# Antibody Fv design against an Asticcacaulis antirestriction protein

The binder covered a mostly helical surface of the Asticcacaulis antirestriction protein, where exposed aromatic rings lay among charged side chains, with acidic loops alongside.

Target sequence: MSQALVAAVSPITLIPDEERGSFIPKLLPGVPLIMAENYIFDILSNLCRDYRGGLWNYYRTHNGALYSAPTGYGQMRLMCDGNFFDDEMSEDAAGIVATLFTLSHLSFRYPSDAIATNYEKLREFSYRHPESVLISRAID

Starting Fv: VH: EVQLVESGGGLIQPGGSLRLSCAASGLTIRSYFMSWVRQAPGKGLEWVSVLSFESETSYAGSVKGRFTISRDNSKNTLYLQMNSLRAEDTAVYYCARLSHFHHLRVWGQGTTVTVSS VL: DIQMTQSPSSLSASVGDRVTITCRASQSIIKGLNWYQQKPGKAPKLLIYAASRLESGVPSRFSGSGSGTDFTLTISSLQPEDFATYYCQQDLNIRALTFGPGTKVDIK

The two are predicted to dock like this:
């Protein structure tokens, strides 16, 4: 691997299969597990009419944020109600959008410092994402 | 053009009731957190209430139990029902939309409520 | 609720001056800090979000910095249109979107 010109830290780490069971409780502490999982899927289903389920990967970012993203779609067309966003983004960016909506909405219903912190870390990560403009437009 | 327009302000006696309206155009209020923020004469901004897209609410302690935030999705209009009004409720009331990054990005022009005998 | 304070409460400055306003939160809000500008008789306007990011259309003479509990708004070279009141506001706790008391910037 040629990193000789610039040394870089990987921006995300895939959560291994043996740790998947603890991911949602860490992302959304105090939220009933089934509601938390369904909420993320429902958010993406509302944003992306072509979403038909499937496997999600779980990620940790270098700044300590957590998010999940669907796999197997590549580019996804997201349509956000109310702000006229209608554009394509990678499944990774779509996952970040869905996770941001989920953290935002559930932090209101299930107030906790942990959910607020998870939200803020992912918001900060999203500003530095290669698709930050698309993510910011979708979230607006 | 995204726009929020408040109405329903006026002069009211202490103990009275008033309902403020905020008509939205260029955005669908159902899709956003919506907020009321007020400003007493010569004073700073005071957050009053937030309504979630799922119709959950939160209120500042000074108005809890007296004020009710609500919306009518068919009219794309946000409301603030204010009961048991007090002199300290005298303020300009702003309607505002939060982005999902939680910034108060869109504000109305305000409507004035004066509570005096 | 997260309490927000600002310093100074008011200041007088001349066109061209560098102006610095501080904001403190009673507990860490990470970078969940927004700045608003308000001119007399007008609604507030979002200026800076996420502590340091400029809202679209905001001149580059405005900058924000800080994290945790201590935050700063800076105007590098004050212009006539910048005489206004500036409010900080935390958005970490969405159930209580508390504002600072404001800092009035007046012409000297």
């Amino acid at each position: 691997m040629s990193q000789a010109l610039v040394a870089a830290v990987s921006p995300i780490t895939l959560i291994p299969d043996e740790e998947r069971g603890s991911f949602i409780p860490k992302l959304l502490p105090g939220v009933p597990l089934i509601m938390a999982e369904n909420y993320i899927f429902d958010i993406l289903s509302n944003l992306c009419r072509d979403y038909r389920g499937g496997l999600w990967n779980y990620y940790r970012t270098h700044n300590g944020a957590l998010y999940s993203a669907p796999t197997g779609y590549g580019q996804m067309r997201l349509m956000c109600d109310g702000n006229f966003f209608d554009d394509e983004m990678s499944e990774d960016a779509a996952g970040i959008v869905a996770t941001l909506f989920t953290l935002s909405h559930l932090s209101f219903r299930y107030p906790s410092d942990a959910i607020a912190t998870n939200y803020e870390k992912l918001r900060e990560f999203s500003y530095r994402h290669p698709e930050s403009v698309l993510i910011s437009r979708a979230i607006d | 053009e995204v726009q929020l327009v408040e109405s329903g302000g006026g002069l009211i006696q202490p103990g009275g009731s008033l309902r403020l309206s905020c008509a939205a155009s260029g955005l669908t209020i159902r899709s956003y957190f919506m907020s009321w923020v007020r400003q007493a004469p010569g004073k700073g901004l005071e957050w009053v209430s937030v309504l979630s897209f799922e119709s959950e609410t939160s209120y500042a302690g000074s108005v809890k139990g007296r004020f009710t935030i609500s919306r009518d999705n068919s009219k794309n209009t946000l409301y603030l029902q204010m009961n048991s009004l007090r002199a300290e409720d005298t303020a300009v009331y702003y309607c505002a939309r939060l982005s999902h990054f939680h910034h108060l990005r869109v504000w109305g022009q305000g409507t004035t409520v004066t509570v005096s005998s | 609720d997260i309490q927000m304070t600002q310093s100074p409460s008011s200041l007088s400055a001349s066109v061209g001056d560098r102006v610095t306003i501080t904001c403190r939160a009673s507990q860490s809000i990470i970078k969940g800090l927004n700045w608003y500008q308000q001119k007399p008789g007008k609604a507030p306007k979002l200026l800076i979000y996420a502590a340091s990011r400029l809202e679209s259309g905001v001149p580059s003479r405005f900058s924000g910095s800080g994290s945790g509990t201590d935050f700063t708004l800076t105007i590098s070279s004050l212009q006539p249109e910048d005489f206004a009141t500036y409010y900080c506001q935390q958005d970490l706790n969405i159930r209580a979107l508390t504002f600072g008391p404001g800092t009035k910037v007046d012409i000297k």

Nothing was measured at the bench, and all structures and outcomes are a model's predictions. Residues are numbered sequentially along each chain rather than by an antibody scheme, with binder residues marked heavy or light. Each candidate was built on, and compared with, the best design so far, called the template.

## 1. Light R95→M

Light R95→M was predicted to bind worse than the starting design. In CDR-L3, the arginine had hydrogen-bonded to the backbone of target F108 and rested against both F108 and P111. Methionine kept only the nonpolar contact with F108. Its side chain cannot donate a hydrogen bond, which probably explains the loss, and arginine was retained.

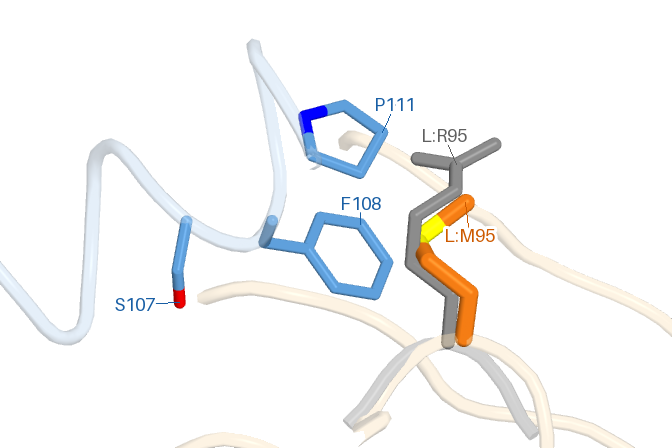
Light R95→M beside target S107, F108 and P111, with the old side chain gray, the new one orange and target residues blue. The close-ups each come from a single predicted structure, whose polar contacts are dashed; the description keeps to bonds found in a majority of the models.

## 2. Heavy E54→I + light A50→K

The calculation strongly disfavored heavy E54→I + light A50→K, and both were dropped. Heavy E54 in CDR-H2 had made a hydrogen bond to target Y39 and a salt bridge to R109, while light A50 in CDR-L2 had sat against target Y127. The candidate could not be placed reliably on the target, so its contacts are unknown. Isoleucine cannot replace those polar bonds, and lysine may have crowded the tyrosine, but neither substitution was tried alone.

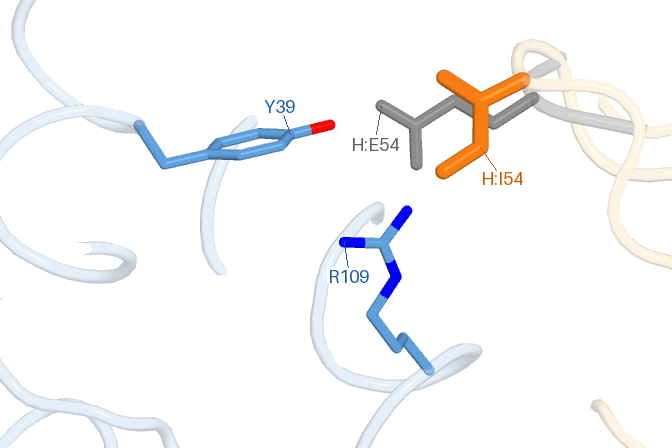
Heavy E54→I with target Y39 and R109.

## 3. Heavy H103→K

Heavy H103→K was predicted to be tolerated, without benefit. This CDR-H3 histidine had only grazed target R123 and Y127, and lysine found no lasting partner. Nearby, the backbone of light K31 lost its hydrogen bond to target E120. The histidine seemed to contribute little in this setting, and the template stayed unchanged.

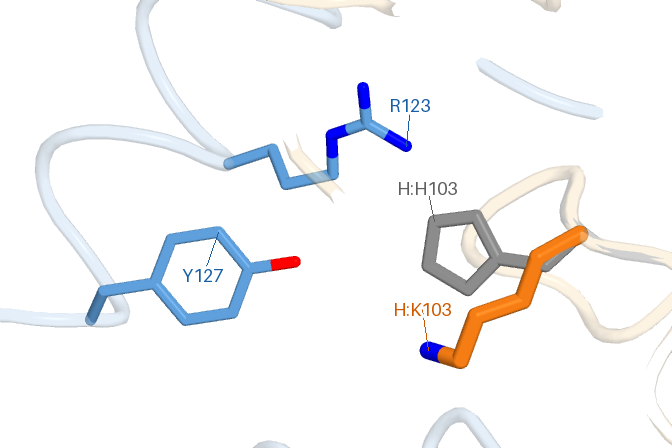
Heavy H103→K with target R123 and Y127.

## 4. Light G32→D + light Y49→R

With light G32→D + light Y49→R, the Fv was predicted to bind far more weakly. In CDR-L1, glycine had made only faint contact with target E120 and R123. Aspartate formed a salt bridge to R123 but also pressed its negative charge against E120. At light framework position 49, arginine replaced ring contact with target Y127 by a hydrogen bond.

Hydrogen bonds from light K31 to target E120 and from heavy Y32 to target G82 also disappeared. Charge repulsion, lost aromatic contact or both may have outweighed the new bonds, and the pair was discarded.

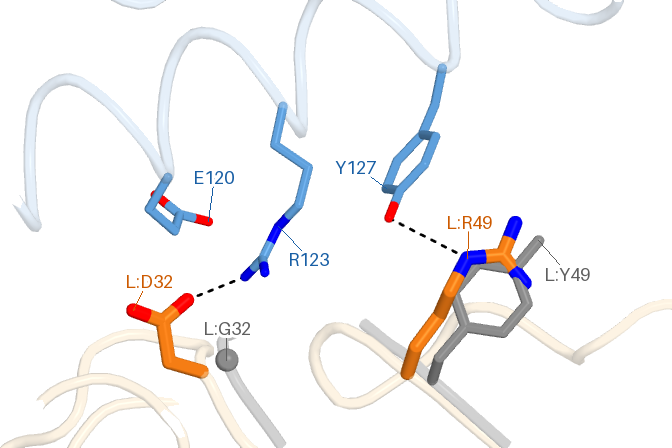
Light G32→D + light Y49→R with target E120, R123 and Y127.

## 5. Heavy F101→E

Heavy F101→E was predicted to bind far more tightly and became the template. The CDR-H3 phenylalanine had nestled among target L100, R123, Y127, S136 and I139. Glutamate kept the I139 contact and the hydrogen bond from its own backbone to R123, and added a hydrogen bond to Y127.

Because the gain came despite reduced nonpolar contact, this site appeared to suit a polar side chain. The positive charge of target R123 may have helped, although no salt bridge appeared in this structure.

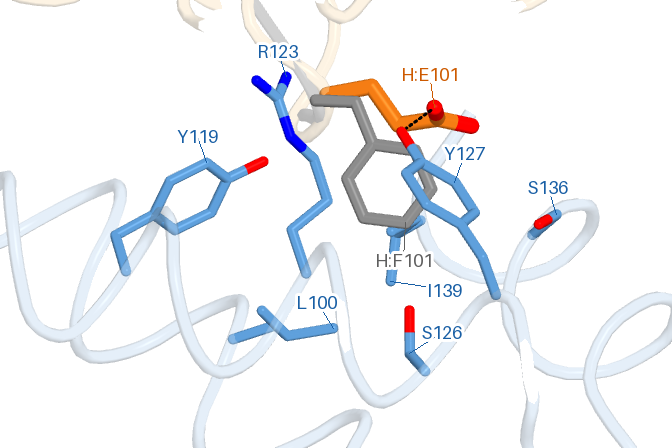
Heavy F101→E among target L100, Y119, R123, Y127, S136 and I139.

## 6. Heavy R97→A + light I30→M

Predicted binding was about the same after heavy R97→A + light I30→M, and neither was kept. Alanine removed a CDR-H3 salt bridge to target D140, while methionine in CDR-L1 covered target T117 and E120 as isoleucine had. Heavy E101 gained a salt bridge to target R123, and heavy H100 lost a hydrogen bond to target H105. These shifts may have offset one another, but the bridge from heavy R97 did not look essential.

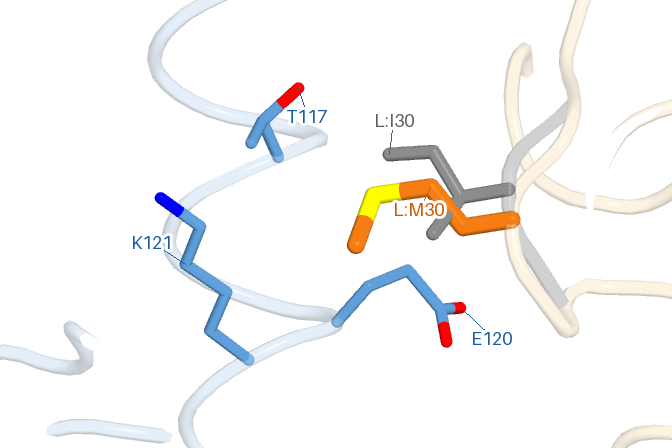
Light I30→M with target T117, E120 and K121.

## 7. Heavy G26→S

The calculation was indifferent to heavy G26→S. At this edge of CDR-H1, glycine had skimmed target G82 and F84, and serine merely brushed F84. The added hydroxyl gained no hydrogen bond to the target, and the template kept glycine.

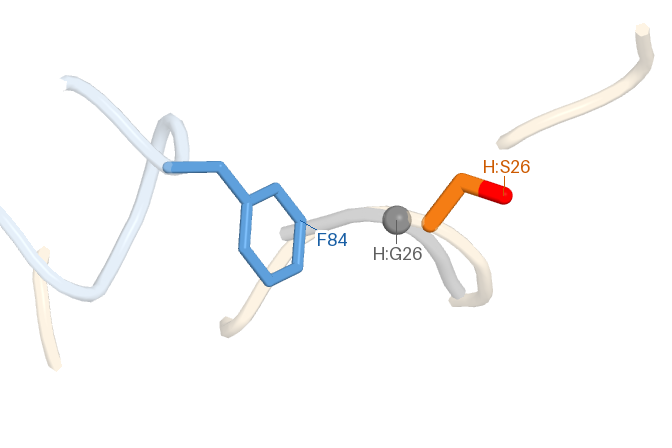
Heavy G26→S with target F84.

## 8. Heavy F33→Y + heavy T57→H

Heavy F33→Y + heavy T57→H was predicted to be neutral and was not carried forward. In CDR-H1, phenylalanine had lain against target S104, H105 and F108. Tyrosine kept the F108 contact and hydrogen-bonded to the S104 side chain and the backbones of S104 and H105. Heavy position 57 in CDR-H2 scarcely reached target F108 with either residue. The new bonds may only have repaid the cost of stripping water from the hydroxyl.

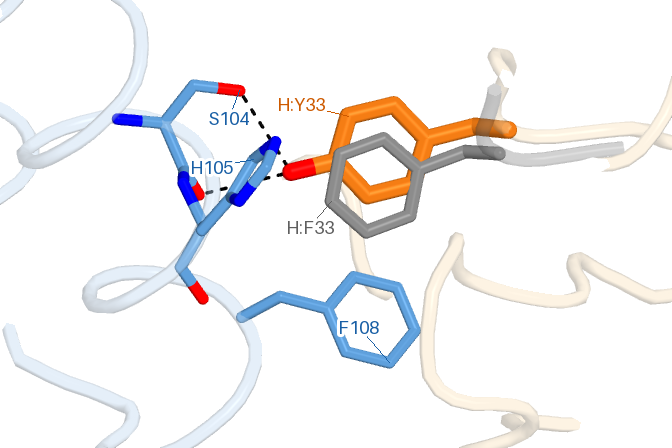
Heavy F33→Y with target S104, H105 and F108.

## 9. Heavy F53→L + light R95→M

The candidate with heavy F53→L + light R95→M was predicted to bind far worse and was set aside. Leucine in CDR-H2 still met target H105, though without an aromatic ring. Light M95 touched target F108 and P111 but again lacked the hydrogen bond to the F108 backbone. That missing bond was common to both methionine candidates. The larger penalty here suggests that the ring also mattered, although the template had changed since candidate 1.

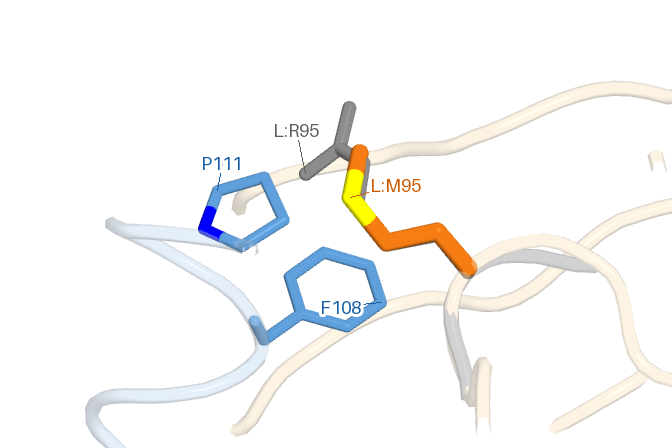
Light R95→M with target F108 and P111.

## 10. Heavy G26→R + heavy E101→Q

The calculation favored heavy G26→R + heavy E101→Q, and both entered the template. Heavy R26 made only glancing contact with target F84. Glutamine gave up the hydrogen bond to target Y127 for one to the backbone of S136 and lay against I139 and D140. Its own backbone bonded to target Y119 and I139 as well as R123. Heavy H103 also gained a hydrogen bond to target R123, while heavy Y32 lost one to target D140.

An amide can donate hydrogen bonds and carries no negative charge near target D140. That makes glutamine the likelier contributor, but its effect was not isolated.

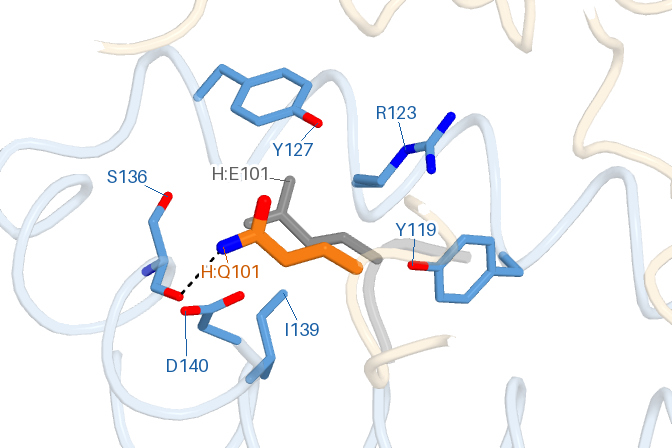
Heavy E101→Q with target Y119, R123, Y127, S136, I139 and D140.

## 11. Heavy Y32→W

Heavy Y32→W was predicted to bind about as well as the template. The CDR-H1 tyrosine had hydrogen-bonded to the backbone of target G82 and N83. Tryptophan lost those bonds but stayed against the loop and reached target D140, to which heavy S99 gained a hydrogen bond. The exchange appeared roughly even, and tyrosine remained.

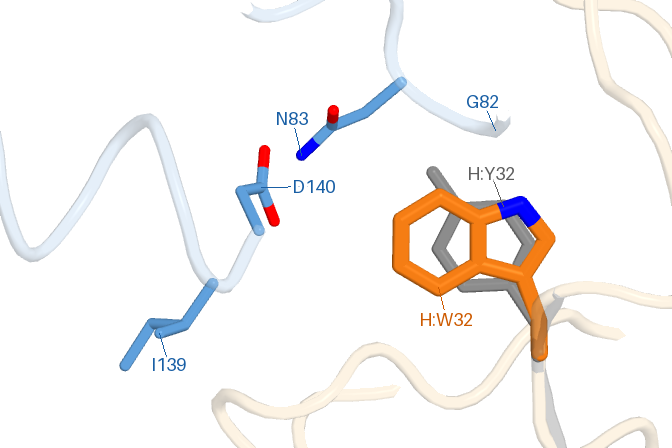
Heavy Y32→W with target G82, N83, I139 and D140.

## 12. Light I30→V

Light I30→V made little difference to predicted binding and was not adopted. The shorter CDR-L1 side chain withdrew from target E120 and hardly reached T117, while light Q27 gained a hydrogen bond to target D113. Together with the methionine in candidate 6, this suggested a position tolerant of different nonpolar side chains.

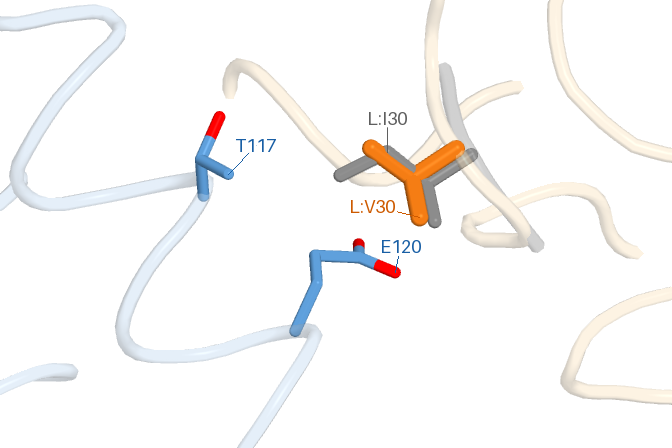
Light I30→V with target T117 and E120.

## 13. Light L92→F

Light L92→F was predicted to be advantageous and joined the template. Leucine in CDR-L3 had contacted target A116 and E120, and phenylalanine extended that coverage to D113. The broader ring plausibly fitted the helix surface better.

Contacts also shifted across the interface. Heavy R30 gained a salt bridge to target D81 and heavy T28 met target G82, while heavy R97 lost its bridge to target D140. The benefit may therefore not have been purely local.

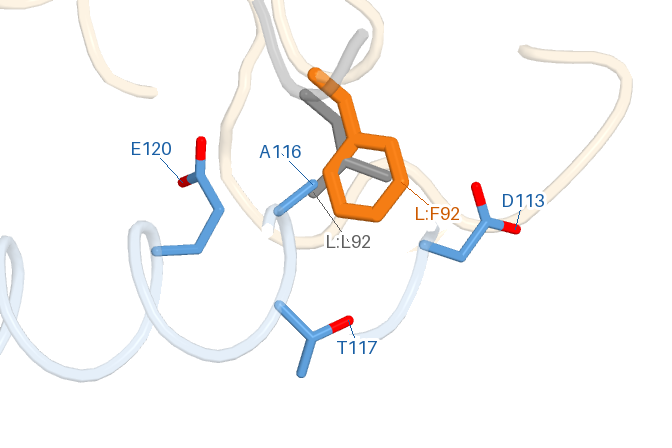
Light L92→F with target D113, A116, T117 and E120.

## 14. Heavy S52→R + light R53→K

Heavy S52→R + light R53→K was predicted to be damaging, so the template stood. In CDR-H2, the small serine had fitted against target F108. Arginine kept that contact and added hydrogen bonds to target Y39 and H105, but it brought positive charge close to target R109, which lost its salt bridge with heavy E54. Lysine in CDR-L2 preserved the contact with target Y127. Disturbed charge pairing is the more apparent explanation, although the substitutions were only tried together.

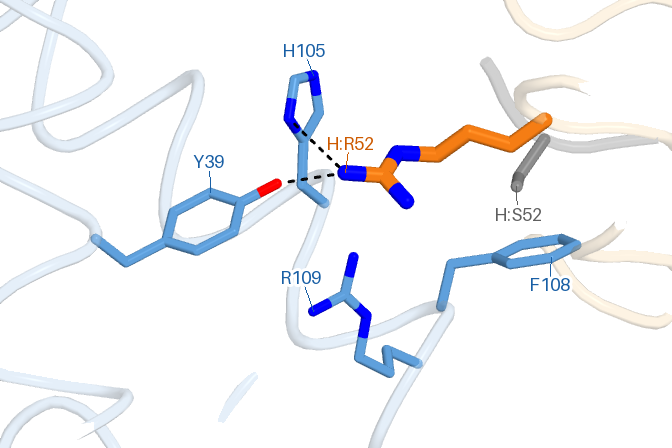
Heavy S52→R with target Y39, H105, F108 and R109.

## The final design and the target's preferences

Candidate 13 was the best overall. It carried heavy G26→R + heavy F101→Q + light L92→F relative to the start and was predicted to bind far better, with a confidently modelled interface.

Final Fv: VH: EVQLVESGGGLIQPGGSLRLSCAASRLTIRSYFMSWVRQAPGKGLEWVSVLSFESETSYAGSVKGRFTISRDNSKNTLYLQMNSLRAEDTAVYYCARLSHQHHLRVWGQGTTVTVSS VL: DIQMTQSPSSLSASVGDRVTITCRASQSIIKGLNWYQQKPGKAPKLLIYAASRLESGVPSRFSGSGSGTDFTLTISSLQPEDFATYYCQQDFNIRALTFGPGTKVDIK

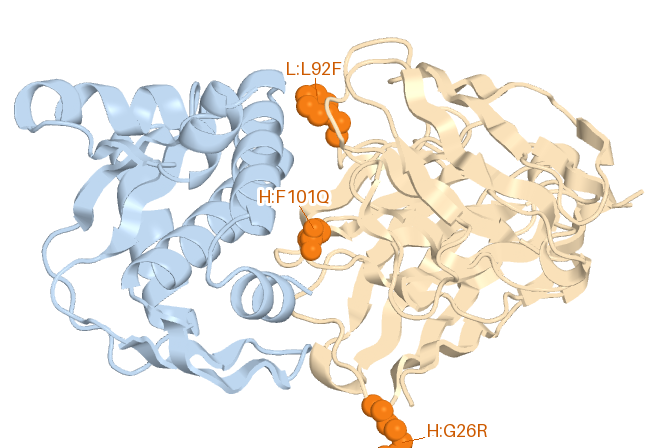
The whole final complex, with the target pale blue, the binder pale orange and side chains that differ from the start as orange spheres.

The predictions favor a binder that surrounds target F108, here with heavy F33, V50, S52, E56 and S58 and light I94 and R95. Light position 95 appears to need a hydrogen-bond donor that reaches the F108 backbone. Next to this patch, acidic heavy E54 and E56 pair with target R109, and aromatic heavy F53 meets target H105.

In CDR-H3, heavy H100 and H102 hold the region around target S104, Y119 and I139. Between them, the calculation prefers glutamate or glutamine to phenylalanine. In the final model, heavy Q101 bonded to target R123 and Y127, so polarity seems more consistent than any exact set of partners. Light position 92 favors phenylalanine over leucine, while heavy 32, heavy 103 and light 30 tolerated the replacements tried.

The predictions argue against methionine at light 95. On the less certain evidence of paired substitutions, they also discourage placing positive charge beside target R109, removing its acidic partners, adding negative charge beside target E120, or putting long basic side chains at light 49 and 50 next to target Y127. Extra hydrogen bonds alone did not ensure better predicted binding.